The target is a protein of the C_GCAxxG_C_C family from Eubacteriales, and the sequence used here may be just one domain of it.

Target sequence: MSEKAQRAKALFLEGYNCAQAVAGAFAPEMGLSVDAAARLASGFGGGMGRMREVCGAVSGMTLAASALRGYNDPKAGPEKTDTYAMIQELAGRFRAENGSIICRELLGLARPEGTPQAEARTPEYYKKRPCPELVALAAQILEEWLAEHPARL

The site runs from A96 to R111, through helix and loop, and continues onto a helical stretch from K127 to E144. It mixes charged side chains with leucines, glycines and a proline.

The binder is an 81-residue minibinder with two helices joined by a loop, and at the outset it has no reliable placement on the target.

Starting sequence: NELEELLAANRAYKARLVRRLRRAARRLARVQERRERGEGGGGAAALERRIDHLFEYIMELRREIRQATREERELERRLRQ

Here is the predicted structure of the unmutated complex.
């Protein structure tokens, strides 16, 4: 298990949500404190606030990838396409191993949960969740992608 | 050539595992919804046992898919050489 995968899993086990765990693992590279990265990522947990849409591990990976290789110019042309291609590749690798990027599908839920109520982090919580492994995988995917695509300049 | 055939076979195997994973996840969703609705009246322990078993099976499928993905990457690397 790669260094970033181990870091993301550790952050999740400390109580960070999936998005915070993945983004937090890359906080040094993003030029952010873990606290700042976690605040930015916080709403993406639970598949966007427990709506069980896009998996928080994928959202956190997207945040980190955007910070490291994204674009910020509203007039960008090819940079926009390049950023979207990067995200499709990262999410595609995740989907290829898990069958989905959607939280409810990954958790085996029939429908989105409507409640914002956070769940307690008990031993029973961790037994029923793939999330530690999902955050580790997302972090590993991004780490490997970055190694394959060194920063320009 | 032989590496291309091995890669195709590995991809087919992985795709089969992913289809099994998707089916297991849908089955888990149905069983969990039945538990939430209180179906069966007297079968709550049996439903919980089924949920635990499906969850363990899904985790096993994920491990197998990760292994197939590593093999896929290795075969792709060898083809580029």
């Amino acid at each position: 298990m790669s260094e970033k995968a181990q870091r993301a899993k550790a952050l999740f086990l400390e109580g960070y949500n999936c998005a915070q765990a993945v983004a937090g693992a890359f906080a040094p590279e993003m030029g952010l404190s873990v606290d700042a990265a976690a605040r930015l990522a916080s709403g993406f947990g639970g598949g966007m606030g427990r709506m069980r849409e896009v998996c928080g591990a994928v959202s956190g990976m997207t945040l980190a990838a955007s910070a490291l290789r994204g674009y910020n110019d509203p007039k960008a042309g090819p940079e926009k396409t390049d950023t979207y291609a990067m995200i499709q590749e990262l999410a595609g690798r995740f989907r290829a191993e898990n069958g989905s990027i959607i939280c409810r599908e990954l958790l085996g839920l029939a429908r989105p949960e409507g409640t914002p109520q956070a769940e307690a982090r008990t031993p029973e919580y961790y037994k029923k969740r793939p999330c530690p492994e999902l955050v580790a995988l997302a972090a590993q995917i991004l780490e490997e992608w970055l190694a394959e695509h060194p920063a320009r300049l | 050539n032989e590496l291309e055939e091995l890669l195709a076979a590995n991809r087919a195997y992985k795709a089969r595992l992913v289809r099994r994973l998707r089916r297991a996840a849908r089955r888990l969703a149905r069983v969990q919804e039945r538990r939430e609705r209180g179906e069966g009246g007297g079968g709550a322990a049996a439903l919980e046992r089924r949920i635990d078993h499906l969850f363990e099976y899904i985790m096993e499928l994920r491990r197998e898919i990760r292994q197939a993905t590593r093999e896929e990457r290795e075969l792709e690397r060898r083809l580029r050489q």

All structures and binding outcomes here come from prediction, with nothing measured. Each mutant is compared with the baseline, the best design so far. Mutations are always in the binder.

What does K14→M do? It trades a lysine on the first helix for an uncharged side chain of similar length. With the starting design unplaced, K14 has no known partner.

Result: The mutant is a poorer predicted binder, and K14 stays. It too lacks a settled pose, so contacts cannot explain the difference.

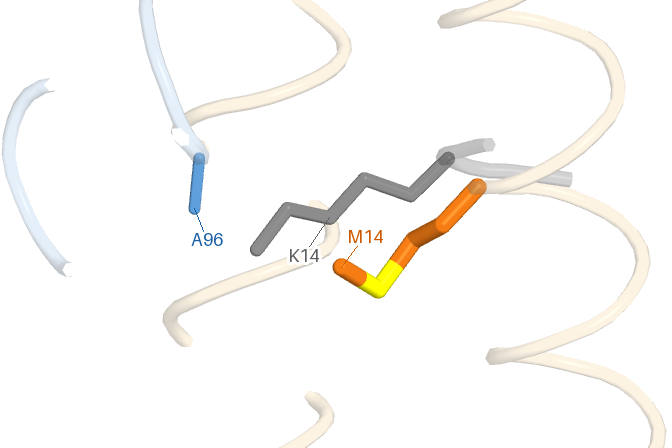
K14→M near target A96, with the old side chain in gray, the new one in orange and the target in blue. Throughout, dashed lines are the polar contacts of just the one model drawn; the text counts only contacts that most of the models share.

How about the same kind of swap further along that helix, R22→M? This arginine also has no dependable contacts to go by.

Result: Predicted affinity rises, and R22→M joins the baseline. The binder now takes up a definite pose, with M22 resting on the target's G99 and S100. Glycine leaves the backbone exposed, and a flexible, nonpolar methionine probably lies against it more easily than a charged arginine.

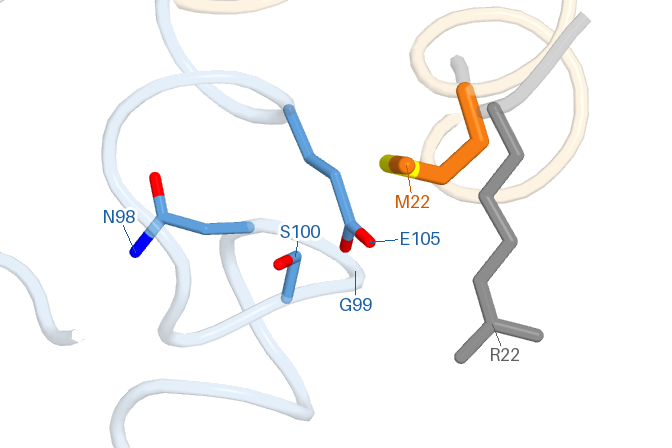
R22→M beside target N98, G99, S100 and E105.

Does E48→Q matter? It removes a negative charge from the second helix, at a residue with no consistent contact with the target.

Result: Predicted affinity is about the same, and the baseline stands. Q48 finds no lasting partner either, which suggests this charge has little bearing on the interface.

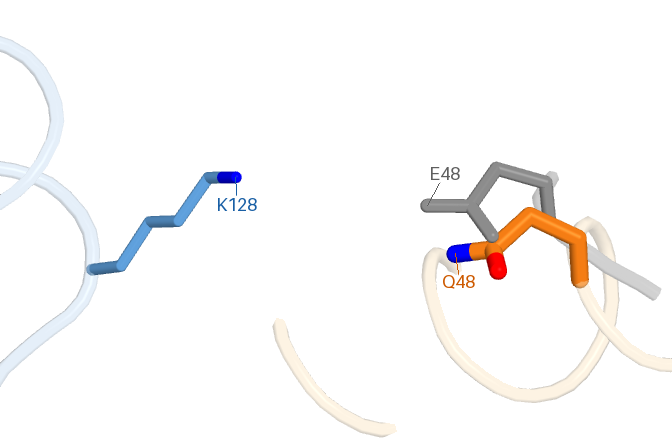
E48→Q with target K128.

What happens with L21→D? The leucine, on the first helix, lies against the target's N98, and aspartate is shorter and negatively charged.

Result: This is a far poorer predicted binder, with no trustworthy pose, so L21 is kept. Aspartate is costly to pull out of water and is a weak helix former. It could also be repelled by the target's E97, next to N98.

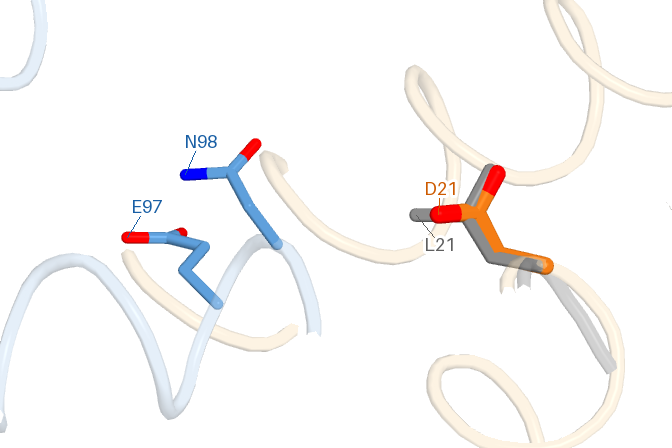
L21→D, overlaid on the baseline pose, with target E97 and N98.

How does R62→V fare? From the second helix, R62 hydrogen bonds to the target's N98 and the backbone of L106, and it leans on P130.

Result: Predicted affinity falls sharply and the pose becomes uncertain, so the arginine remains. Valine has neither the reach nor the side-chain hydrogen bond donors to replace it. R62 appears to tie together separate parts of the site.

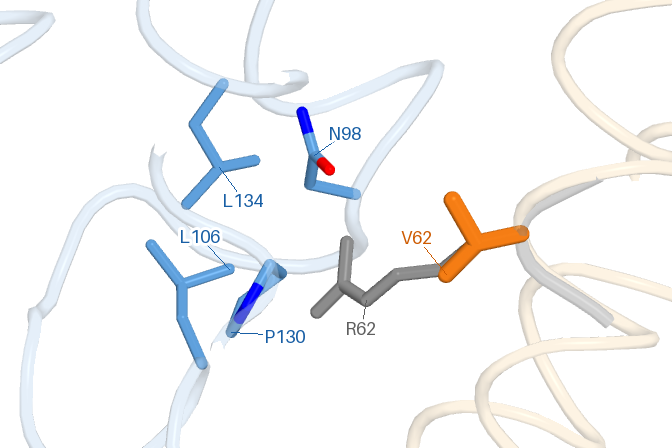
R62→V, overlaid on the baseline pose, with target N98, L106, P130 and L134.

One helical turn along, what does R66→I do? The arginine lies against the target's E133 and forms a salt bridge with it.

Result: The mutant is expected to be a much weaker binder and is dropped. It can no longer be placed with confidence. A short, nonpolar isoleucine offers nothing to the glutamate's charge, which is the likely trouble.

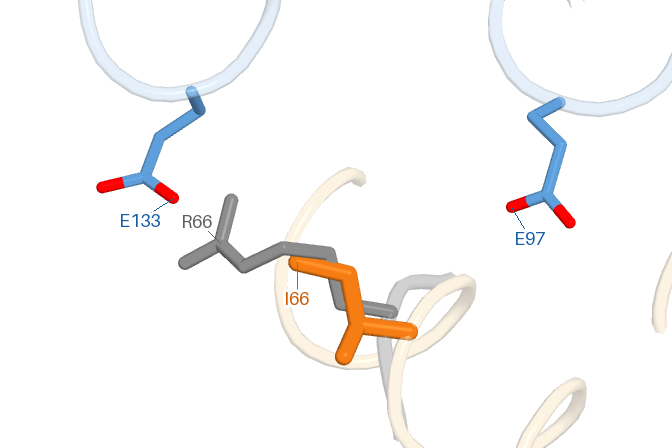
R66→I with target E97 and E133.

Does G40→A make a difference? This adds a methyl group to a glycine in the binder's loop that has no regular contact with the target.

Result: The two designs are about level by the score, and G40 stays. A40 is equally uninvolved, so a small restriction on the loop here seems to matter little.

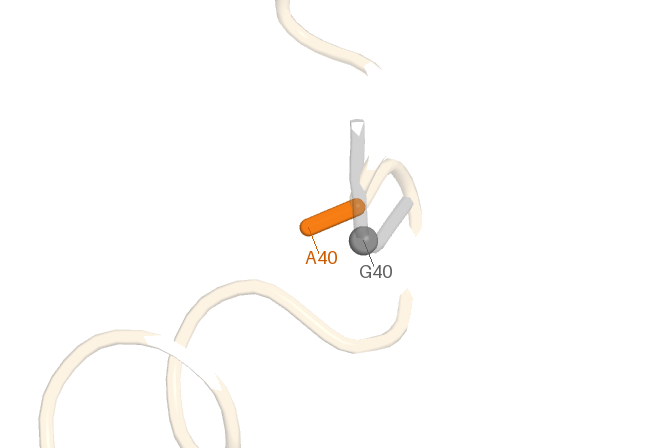
G40→A, with no target residue near enough to be drawn.

What follows from V18→A? It shortens a side chain on the first helix that packs against the target's E97.

Result: The mutant is inferior by the score, and valine is retained. A18 has no stable contact, and the binder shifts. Its Q32 gains a hydrogen bond to the target's L107 backbone, and its F55 settles on R129 and P130. Meanwhile, binder M22 leaves G99, A29 leaves L109, and R62 loses its hydrogen bond to N98. Valine's shape may help hold the helix in register.

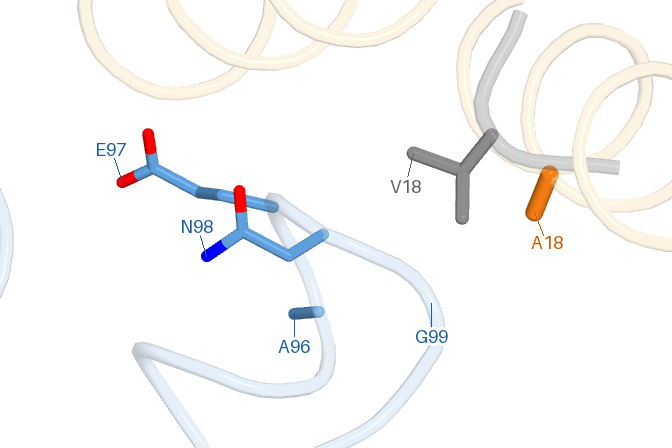
V18→A beside target A96, E97, N98 and G99.

What does a hydroxyl add in A29→S? This first-helix alanine nestles against the target's G108, L109 and A110, and its backbone hydrogen bonds to that of G108.

Result: Predicted affinity hardly moves, so the baseline keeps alanine. S29 preserves both interactions with G108 and hydrogen bonds to the L109 backbone, but no longer packs against L109 or A110. Elsewhere, binder M59 meets target R129, while binder E33 loses its salt bridge to R111. The gains and losses appear to cancel.

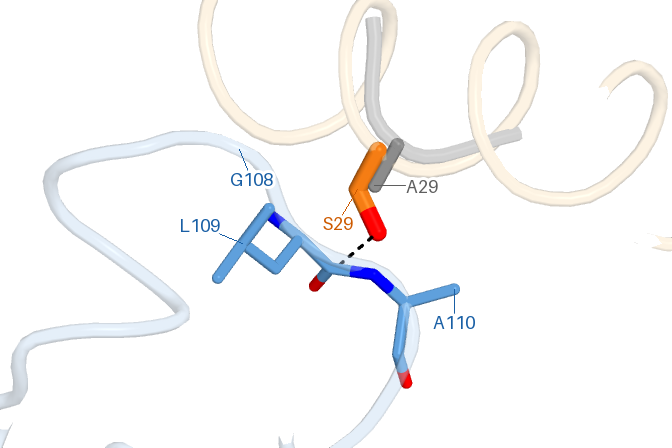
A29→S against target G108, L109 and A110.

What about an aromatic ring, with R66→F? Again the residue replaced is the arginine that packs and pairs with the target's E133.

Result: It is a far poorer predicted binder with no credible pose, and R66 stays. Both a branched and an aromatic hydrophobe have now lost heavily here. Bulk alone seems no substitute for a long, positively charged side chain facing an acid.

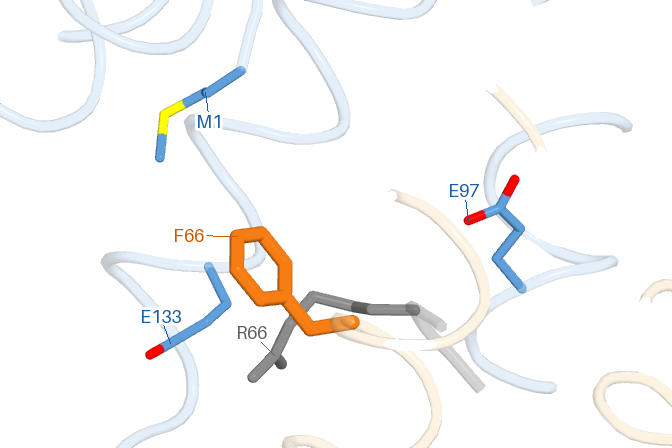
R66→F with target M1, E97 and E133.

How does T69→S turn out? The threonine, on the second helix, hydrogen bonds to the target's E97 and presses against it. Serine has the same hydroxyl without the methyl group.

Result: The mutant is expected to be a stronger binder, and the baseline becomes R22→M/T69→S. S69 keeps the hydrogen bond and gives up the packing. The hydroxyl is probably the useful part, and shedding the branch may ease its fit with E97 or suit the helix better.

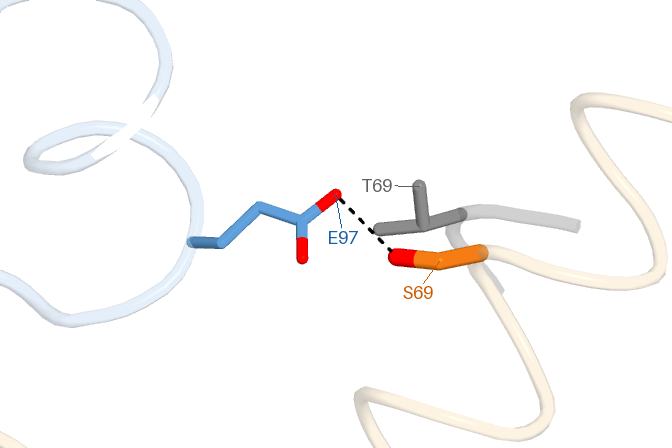
T69→S next to target E97.

What does K14→H do in this baseline? Here the lysine forms a salt bridge with the target's E97. Histidine is shorter and mostly uncharged at neutral pH.

Result: Predicted affinity falls steeply, the pose is no longer reliable, and K14 is kept. A positive charge near E97 is plausibly what histidine lacks. That would also fit the earlier loss with methionine, although there was no firm pose then to check it against.

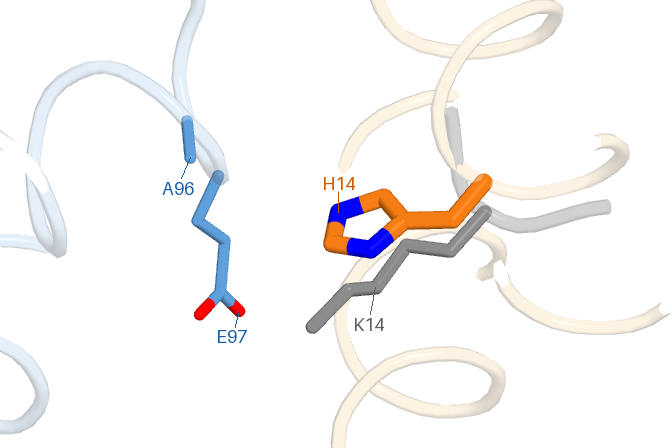
K14→H with target A96 and E97.

How does L28→F compare? The leucine, on the first helix, sits on the target's G108, and phenylalanine is larger and stiffer.

Result: The mutant is far inferior by the score, so L28 remains. F28 only grazes L107 and G108. Binder E33 also loses its salt bridge to R111, and R66 stops packing on E133. The ring probably fits this loop poorly and disturbs how both helices sit.

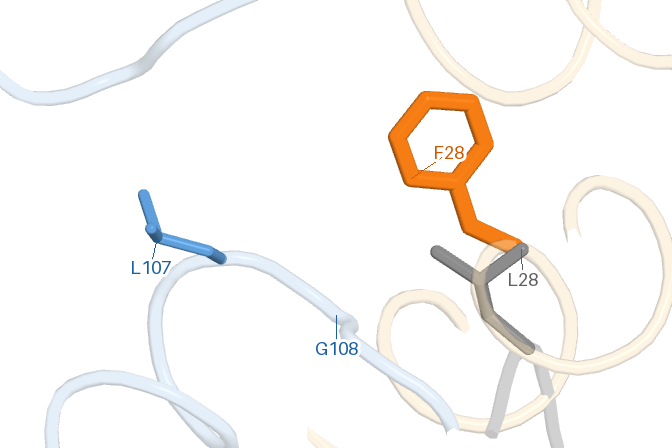
L28→F beside target L107 and G108.

What comes of R73→S? Toward the end of the second helix, R73 lies across the target's Q140 and E144 and makes a salt bridge with E144.

Result: This is a poorer predicted binder, and the arginine stays. S73 makes no sustained contact, and binder V18 comes off E97 as well. Serine is presumably too short to reach this edge of the site, and it has no charge to offer E144.

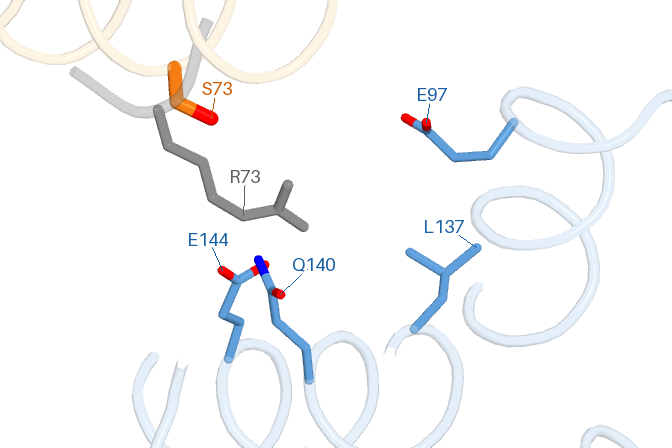
R73→S with target E97, L137, Q140 and E144.

What is the effect of E33→M? This first-helix glutamate rests on the target's A110 and forms a salt bridge with R111.

Result: Expected binding strength is essentially unchanged, and the baseline carries on. M33 still touches A110, but the salt bridge is gone. That ion pair may be worth little, as is common where water competes for both charges.

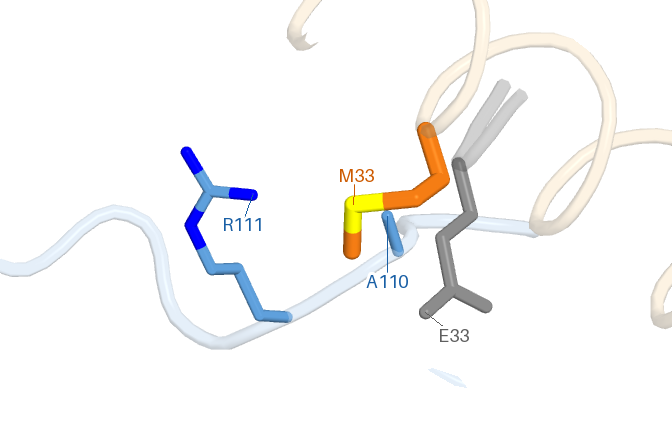
E33→M next to target A110 and R111.

And a much larger residue, E33→W? It replaces the same glutamate, with its packing on A110 and its bridge to R111.

Result: Predicted affinity again holds about steady, so E33 stays. W33 packs against both A110 and R111. With an acid, a thioether and a large ring all faring alike, this looks like a permissive spot at the rim.

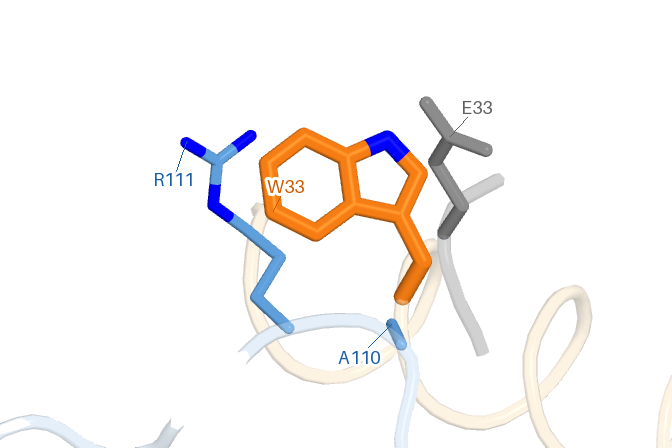
E33→W next to target A110 and R111.

What does one extra carbon do in V18→I? The valine packs against the target's E97, and isoleucine keeps its branched shape while reaching further.

Result: The mutant is expected to be a weaker binder and is set aside. I18 still touches E97, but binder L21 loses contact with N98. Since alanine also loses, valine seems to provide the right spacing, enough to reach the target without lifting its neighbor away.

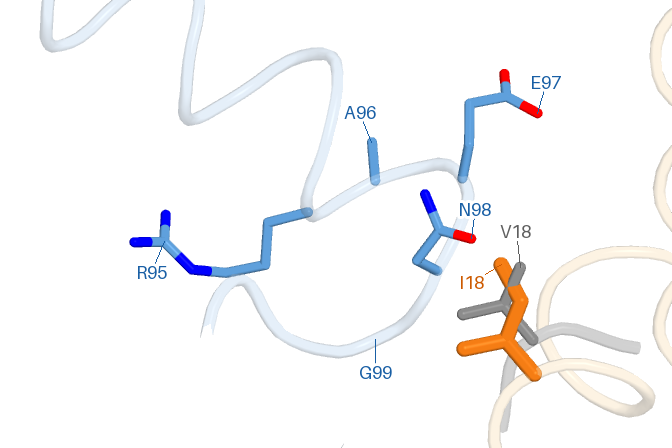
V18→I beside target R95, A96, E97, N98 and G99.

How does A25→L fare? This alanine, between M22 and A29 on the first helix, only brushes the target's E105 and G108.

Result: The mutant is a far better predicted binder, and the baseline becomes R22→M/A25→L/T69→S. L25 packs against L106 and G108. It likely fills a space that alanine leaves open, burying nonpolar surface against a target leucine in the middle of the helix's contact face.

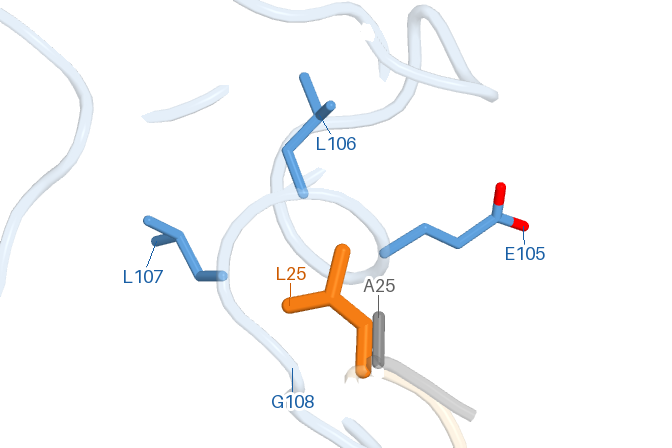
A25→L with target E105, L106, L107 and G108.

What happens with L25→Y? The leucine now packed on the target's L106 and G108 gives way to an aromatic ring with a hydroxyl.

Result: Predicted affinity falls a long way, and L25 is retained. Y25 itself makes more contacts, packing on L106, L107 and G108 and hydrogen bonding to the L106 backbone. But binder R62 loses its own hydrogen bond to that backbone, R66 stops packing on E133, and R73 comes off Q140. Tyrosine seems to overfill the space and unsettle the second helix.

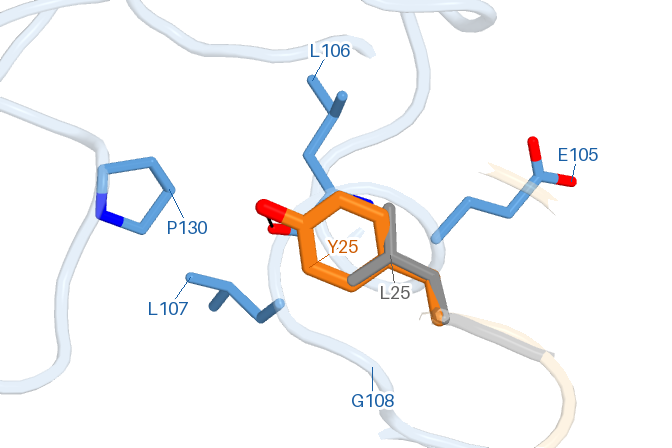
L25→Y with target E105, L106, L107, G108 and P130.

The best design overall is R22→M/A25→L/T69→S. It is a far better predicted binder than the start, and its interface is modelled with confidence.

Final sequence: NELEELLAANRAYKARLVRRLMRALRRLARVQERRERGEGGGGAAALERRIDHLFEYIMELRREIRQASREERELERRLRQ

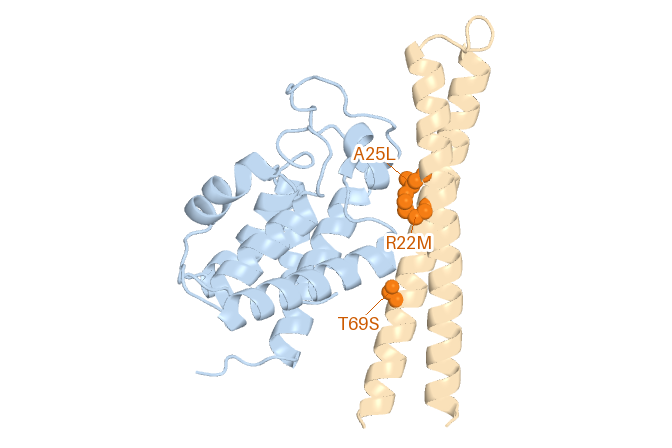
The final complex, with the target in pale blue, the binder in pale orange and the side chains that differ from the start as orange spheres.

For this target, the predictions favor a closely fitted, nonpolar face on the binder's first helix. That means V18 on E97, L21 on N98, M22 on G99 and S100, L25 on L106 and G108, and L28 on G108. A small residue at 29, alanine or serine, sits close enough for a backbone hydrogen bond with G108, and binder Q32 also hydrogen bonds to that glycine's backbone.

On the second helix they favor long, positive side chains: R62 at the target's L106 backbone and P130, R66 against E133, and R73 at Q140 and E144. Serine at 69 supplies a hydroxyl for E97. Lysine is also preferred at 14, although its salt bridge, like that of R66, is absent from the final model. Binder F55 on K128 and I65 on E97 add packing, and binder R37 sits near the like-charged R111, but none of these three was varied.

The substitutions tried at 33, 40 and 48 make little predicted difference. The ones to avoid are aromatic rings at 25 and 28, aspartate at 21, a size change from valine at 18, and uncharged replacements at 14, 62, 66 and 73. Above all, the predictions favor side chains that fill the available space while leaving the rest of the interface seated.